The starting design is a 126-residue nanobody modelled against a DUF4398 domain-containing protein from Gammaproteobacteria.

Target sequence: MSCRHVIAFTLLGGLVAGCASEPPTFADRVMAEGQSRVEIARQWEKGSDEASRGEERVKAGRRLLDEGRAELREGEKLIASGNVAVRNSREAYRSLSLASEATVTARDADRRNERLEQIAEEWREGESRIKRGRERVEAANERIEEGESRLRSGQQLIDRGRDLMRSAENRYQRNESQS

Starting nanobody: QVQLVESGGGLVQAGGSLRLSCAASGRPISRFDMGWFRQAQGKEREFVATITGRDDPTYYTNSVKGRFTISRDDATNTVYLQMNSLKPEDTAIYYCAARYYTTLNPYENIDYYTYWGQGTQVTVSS

Predicted complex (target, then binder):
């Protein structure tokens, strides 16, 4: 960087000698304009890339939400059907208990015991269905939470990317009006 | 993965007041609708009150409306049941329960509450 000597005459008739920065040459201005346009284009491309990554993240979030909501419905169906099975088995047990006075032979006792075993198995199956349903509801809600998180973060990327692109477009238009 | 612990039960005279607390751990209560259920000796567990995880609408069984107030404090992860004008009929074990806010099932349907506390005894003497 060189310092050229500049001699300036003031309205008071004095000579002022000092080191002042040289004004840019035509070549300097052309170079600076090219560098500015490259910078603007680079900013726009960065914004476009961020917006594209945001769109991918939003899309992934939507898939997680759709899958999670479908799994939630299936888990809740299991809980409902399991509760019906448990209720029916409990009533069957109660009804069999009320009929115990009809047990008059060993064969009657054997049939009663076989029926009790069948009721117990149906009851256990209902309880198992409820447990599996609750596990599926838990998993579904974890997936929904991840989907919501991806939607939020993806939208933030989109917004930031679009702001960068808009800013670059405004900088370019400002430069064009100065030329 | 959510644990619920009730406290604040006890013996109180008719007309008195109690405040039940339910401390939650493991996950924020903002992810859940929080409810209170009660079970009197020899009876089925029944719905008492619910506060939903969004916008805080509250719901009550008819027999406690105007006397009980459910509230929550997200900062301490705690749900409360303020019970005023207590009657002997309110005697029961009171349970705190949580269900995911994502469900569309009715808030009084006990079957969709996934997490439960151990219960706290409330006894109202005449």

All structures and binding outcomes here are computed, not measured. Residues are numbered sequentially along each chain, without an antibody scheme.

The nanobody lays its CDR3 loop across glutamate-rich helices. Its Y100, Y101 and T102 meet the target between V137 and E148, its T103, N105 and Y112 gather around target E76, and its D111 touches target N83. From CDR1, R27 and R31 form salt bridges with target E145, and R31 also reaches target E148. Each candidate makes substitutions in the template, the best nanobody so far.

## Candidate 1

Problem: Binder T102 hydrogen-bonds to target N141 and touches I144, while binder T114 has no steady contact. Should I expect T102Y/T114V to boost binding?

Solution: Yes, a large boost is predicted, and this becomes the template. Y102 lies along target N141, I144, E145 and E148, hydrogen-bonding to E148 in place of binder Y101. V114 meets target R134, and binder L104 settles against target L72 and R73. Broader packing probably helps, though this pair cannot separate the two contributions.

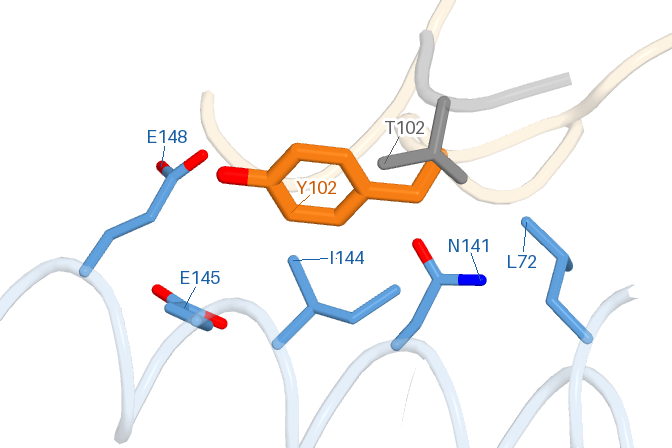
T102Y is shown with the old side chain gray, the new one orange, and target residues including N141, I144 and E148 blue. Dashes in these pictures mark polar contacts in a single prediction; the discussion ignores those that don't recur across predictions.

## Candidate 2

Problem: Binder Y102 lines the target helix, and T103 hydrogen-bonds to target E76. Could you check whether Y102W/T103L gives the target a stronger partner?

Solution: No, a much weaker one is predicted, with no reliable placement. Tryptophan may be too bulky, and leucine lacks threonine's hydroxyl; either could be responsible.

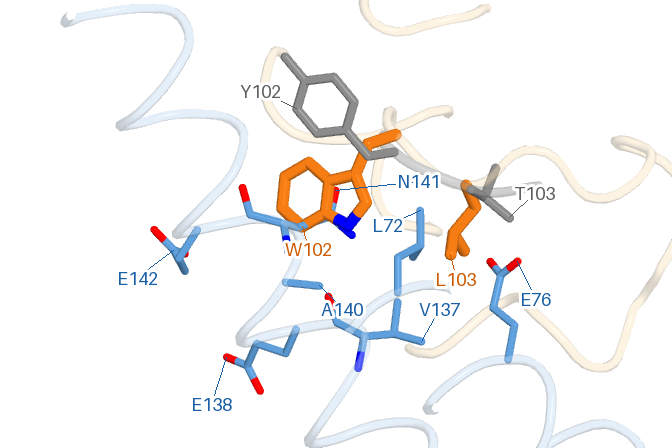
Y102W/T103L is overlaid on the template's pose near target L72, E76 and N141.

## Candidate 3

Problem: Binder R27 now forms a salt bridge with target E138. How would R27Q change the interaction?

Solution: It likely wouldn't change predicted binding, so R27 stays. Glutamine only grazes target E138, and binder R31 loses its bridge to target E145, suggesting that these CDR1 charge pairs contribute little.

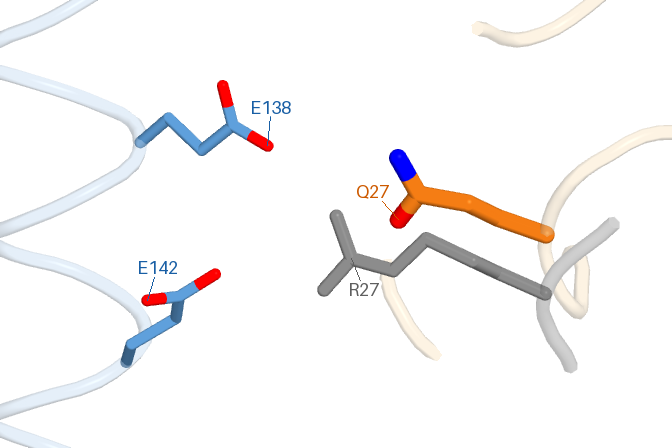
R27Q appears beside target E138 and E142.

## Candidate 4

Problem: Binder N105 hydrogen-bonds to target E76. If N105S were adopted, would it be worth keeping?

Solution: Not especially; computed binding barely changes, and the template stands. Serine bonds to target E76 through its backbone, so the asparagine side chain seems dispensable.

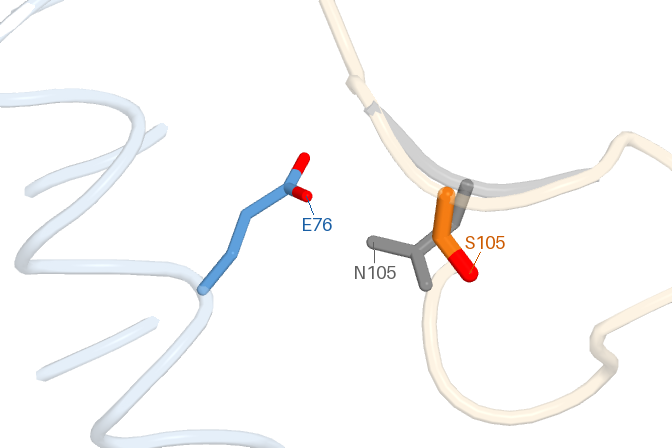
N105S is shown with target E76.

## Candidate 5

Problem: Binder T103 also hydrogen-bonds to target E76. Does T103S reduce affinity?

Solution: Yes, predicted affinity falls sharply, and no dependable pose emerges. Serine keeps the hydroxyl, so threonine's methyl group may matter for orienting it or shaping the loop.

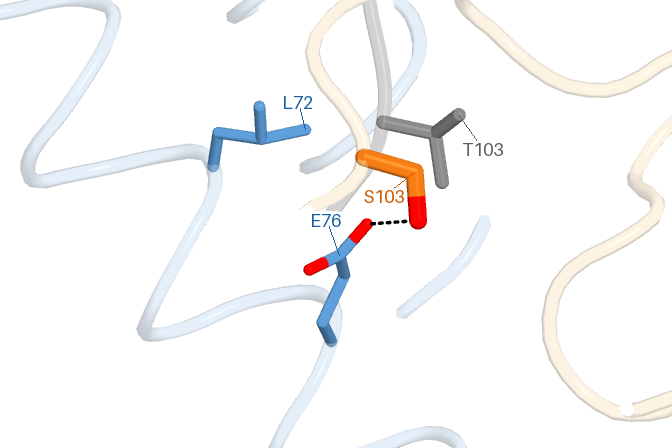
T103S appears near target L72 and E76.

## Candidate 6

Problem: Binder R54, in CDR2, forms a salt bridge with target E148. Should I expect R54S to boost binding?

Solution: No, expect a steep decline, with the binder's placement uncertain. Short, neutral serine probably cannot replace a long, positive side chain on this acidic surface.

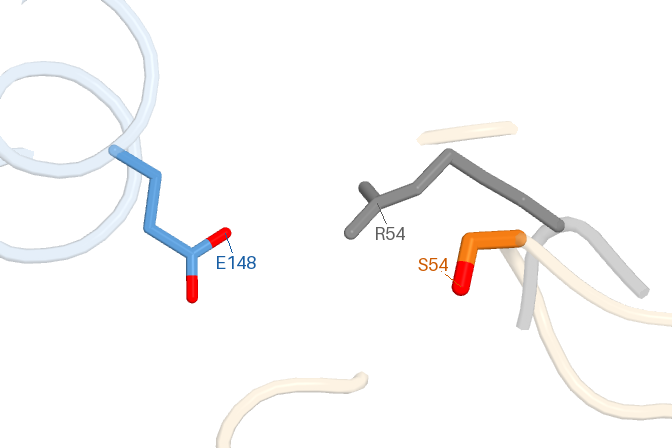
R54S is laid onto the template's pose beside target E148.

## Candidate 7

Problem: Binder L104 contacts target L72, R73 and E76; D111 meets target N83, R87 and R134; and Y112 rests on target E76 and I79. Could you check whether L104V/D111Y/Y112D makes a stronger partner?

Solution: No, it makes a far weaker one in the prediction, without a settled pose. Reduced packing, the lost salt bridge to target R87, or repulsion between aspartate and target E76 could each contribute.

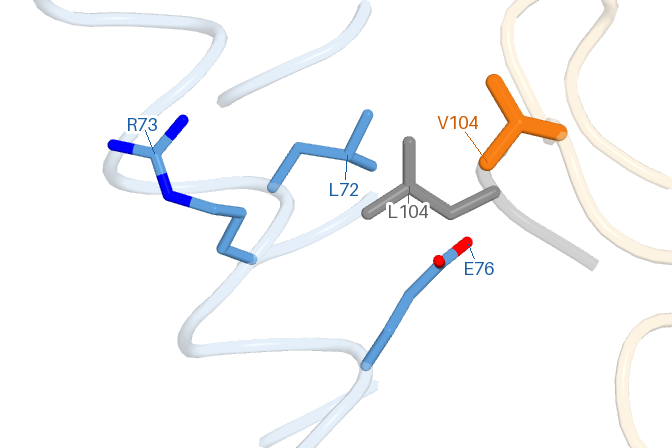
L104V is overlaid on the template's pose near target L72, R73 and E76.

## Candidate 8

Problem: Binder Y102 spans target N141, I144, E145 and E148. How would Y102L change the interaction?

Solution: It is predicted to weaken it greatly, leaving no trustworthy pose. Hydrophobicity alone seems insufficient: leucine has neither the flat ring nor the hydroxyl that reaches target E148.

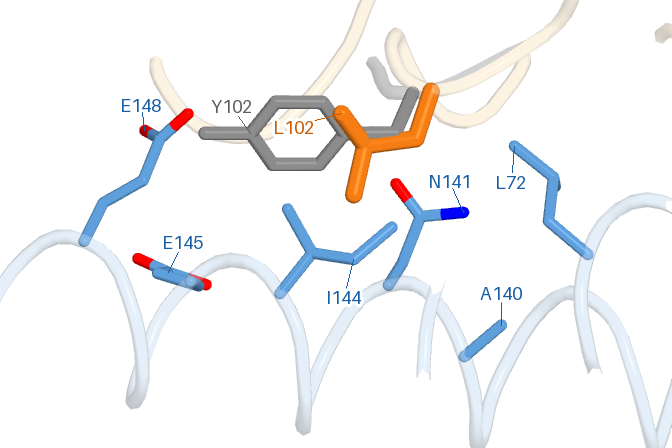
Y102L is placed in the template's pose by target N141, I144 and E148.

## Candidate 9

Problem: Binder Y102 covers more of the helix around target I144 than the original threonine. If Y102T were adopted, would it be worth keeping?

Solution: No, computed binding declines heavily, and the pose becomes unreliable. Because binder V114 remains, this reversal suggests that tyrosine is central to the earlier gain.

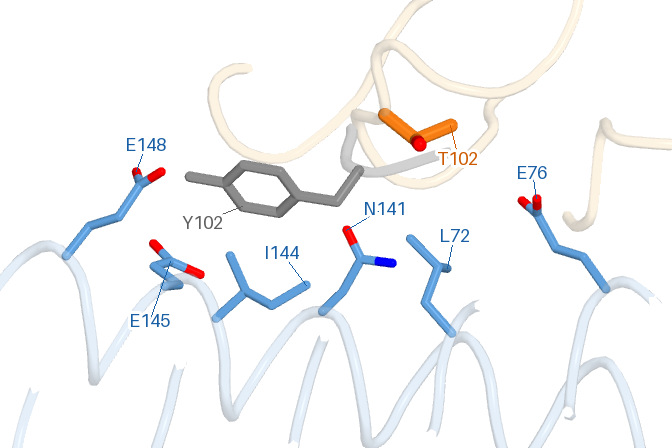
Y102T is overlaid on the template's pose near target N141, I144 and E145.

## Candidate 10

Problem: Binder Y102 spans target N141 to E148, Y112 touches target E76 and I79, and binder Y115 has no steady partner. Does Y102G/Y112F/Y115F reduce affinity?

Solution: Yes, modelled affinity drops greatly, with no clear docking arrangement. Losing the ring at 102 is a plausible cause, although the two phenylalanines are not tested separately.

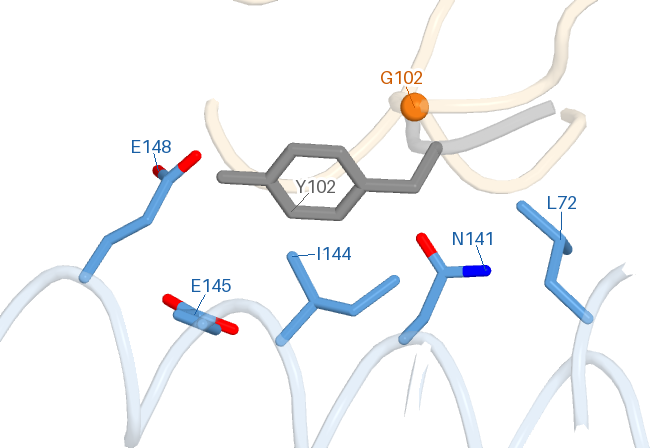
Y102G is laid onto the template's pose by target N141, I144 and E148.

## Candidate 11

Problem: Binder V114, late in CDR3, rests against target R134. Should I expect V114I to boost binding?

Solution: No, expect a large decline and an uncertain pose. Isoleucine's extra carbon may crowd the site, but the contacts do not explain so large an effect.

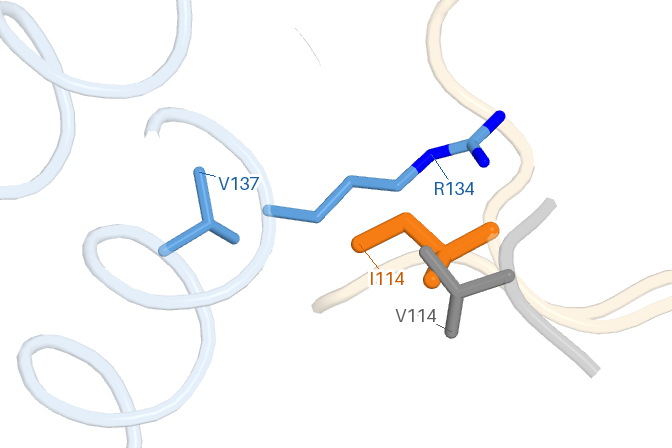
V114I appears beside target R134 and V137.

## Candidate 12

Problem: Binder Y100 covers target V137, E138 and N141, while Y112 covers target E76 and I79. Could you check whether Y100K/Y112L makes a stronger partner?

Solution: No, a much weaker partner is predicted, with no convincing placement. Lysine's charge might suit the nearby glutamates, but it apparently cannot compensate for removing two aromatic rings.

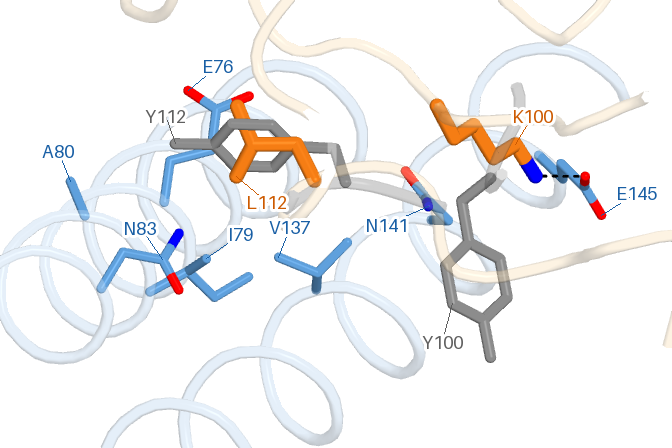
Y100K/Y112L is shown with target E76, I79, V137 and N141.

## Candidate 13

Problem: Binder Y100 and Y112 hold those same patches, while Y113 only brushes target R134. How would Y100N/Y112S/Y113W change the interaction?

Solution: It would weaken predicted binding severely, leaving the pose unresolved. The smaller polar residues probably sacrifice packing, though the added tryptophan could also interfere.

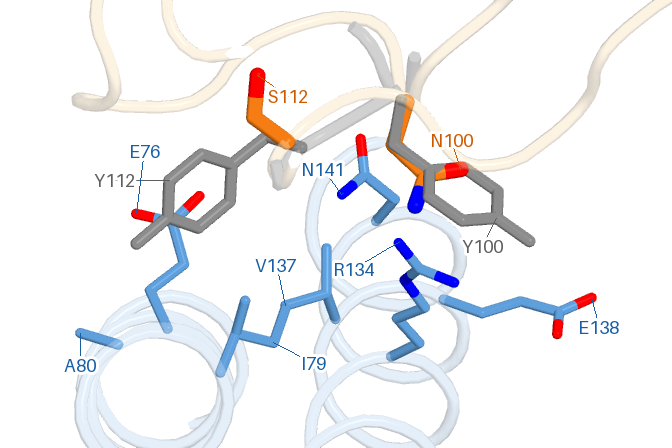
Y100N/Y112S is overlaid on the template's pose near target E76, I79, V137 and E138.

## Candidate 14

Problem: Binder Y102 both lies against target I144 and hydrogen-bonds to E148. If Y102N were adopted, would it be worth keeping?

Solution: No, computed binding falls steeply, and no firm pose remains. Asparagine can form hydrogen bonds but probably lacks the necessary reach and surface.

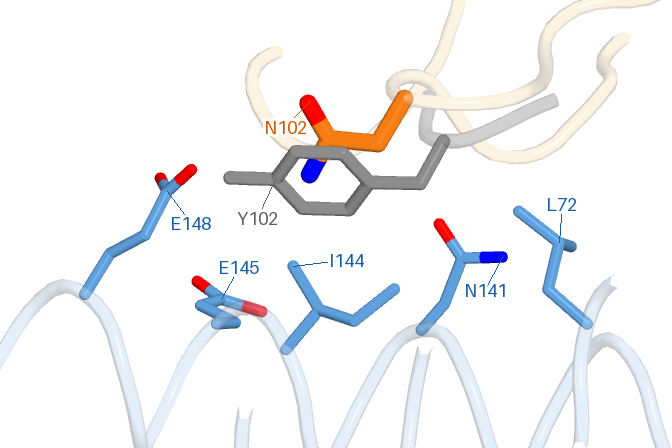
Y102N is placed in the template's pose beside target N141, I144 and E148.

## Candidate 15

Problem: Binder D33 in CDR1 and P57 in CDR2 make no steady target contact, while N105 bonds to target E76. Does D33N/P57S/N105S reduce affinity?

Solution: No, predicted affinity increases, and all three substitutions enter the template. S105 bonds to target E76 through both backbone and side chain, while N33 and S57 still lack steady contacts. Since N105S alone changes little, the others may help indirectly, perhaps by adjusting the loops or removing negative charge.

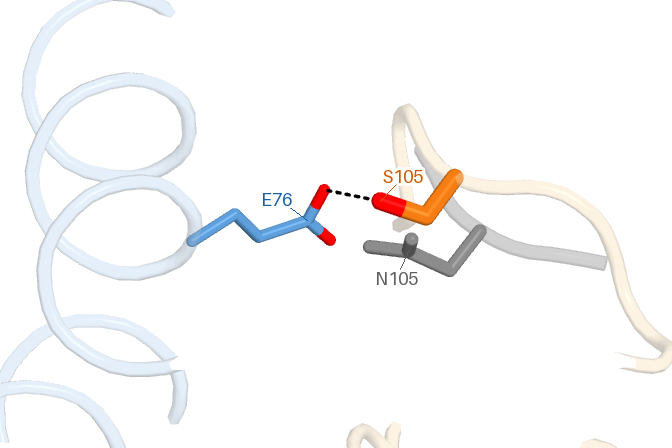
N105S appears next to target E76.

## Candidate 16

Problem: Binder Y102 stretches from target N141 to E148, and S105 bonds to target E76. Should I expect Y102S/S105G to boost binding?

Solution: No, expect a large decline. S102 merely skims target L72, N141 and I144, and G105 keeps only the backbone bond. Binder Y100 loses its packing against target V137, and T103 its bond to target E76, suggesting that the wider loop loosens.

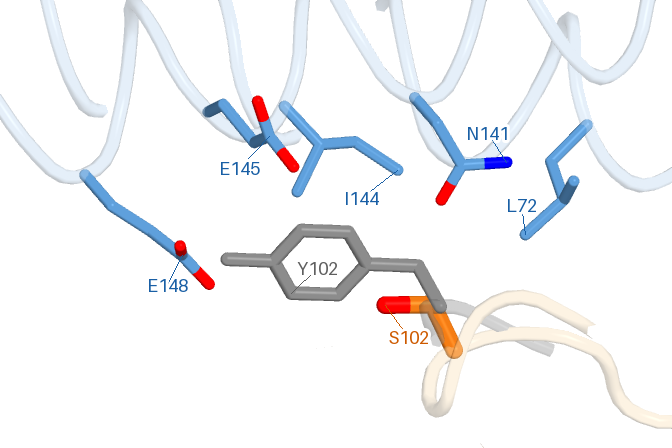
Y102S is shown with target L72, N141, I144 and E148.

## Candidate 17

Problem: Binder Y100 lies on target V137, E138 and N141, hydrogen-bonding to E138. Could you check whether Y100W gives the target a stronger partner?

Solution: Yes, a stronger partner is predicted, and it becomes the template. W100 covers the same residues without the hydrogen bond, so its larger ring system may fit the patch better. Salt bridges also shift: binder R27 gains target E142, and binder R54 takes over target E145 from binder R31.

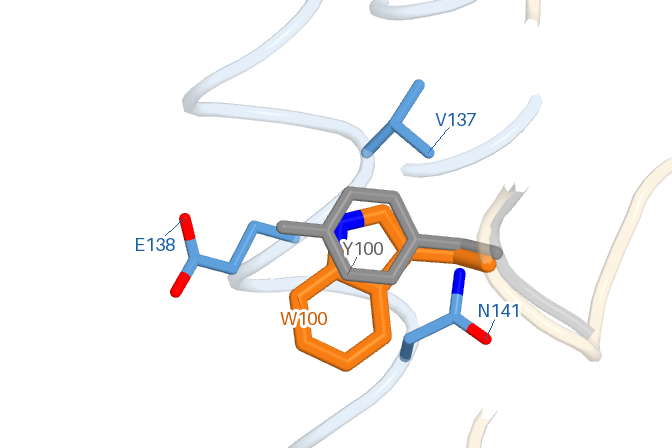
Y100W appears against target V137, E138 and N141.

## Candidate 18

Problem: Binder S105 bonds to target E76, while D111 touches target N83 and forms a salt bridge with R87. If S105T/D111Y were adopted, would it be worth keeping?

Solution: Not especially; modelled binding barely changes, so the template stays. T105 scarcely reaches target E76, and Y111 keeps target N83 but loses the bridge. A new bridge from binder R31 to target E142 may offset these losses, or they may matter little.

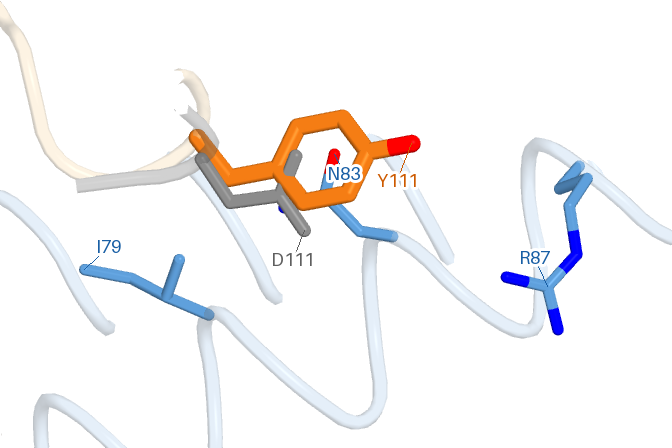
D111Y is shown near target I79, N83 and R87.

## What the target wants

The best design carries D33N/P57S/Y100W/T102Y/N105S/T114V and is predicted to bind far better than the start, with a confidently modelled interface.

Final nanobody: QVQLVESGGGLVQAGGSLRLSCAASGRPISRFNMGWFRQAQGKEREFVATITGRDDSTYYTNSVKGRFTISRDDATNTVYLQMNSLKPEDTAIYYCAARWYYTLSPYENIDYYVYWGQGTQVTVSS

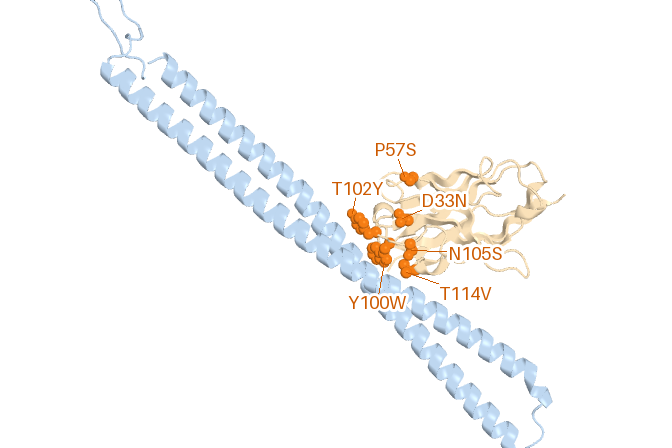
The final complex shows the target in pale blue and the binder in pale orange, with side chains that differ from the start as orange spheres.

The predictions favor aromatic CDR3 side chains along the target helix from V137 to E148: tryptophan at binder position 100 and, most clearly, tyrosine at 102. They also favor threonine at 103 for target E76, valine at 114 against target R134, and arginine at 54 near target E145 and E148. Binder L104 and Y112 add packing around target L72 to I79, though neither is tested alone. N33, S57 and S105 are favored as a group.

Binder positions 27, 105 and 111 appear more tolerant. The predictions argue against smaller or nonaromatic residues at 102, stripping the rings from 100 and 112 together, and removing the charge at 54. Even conservative substitutions deserve caution, as T103S and V114I each carry a large predicted cost.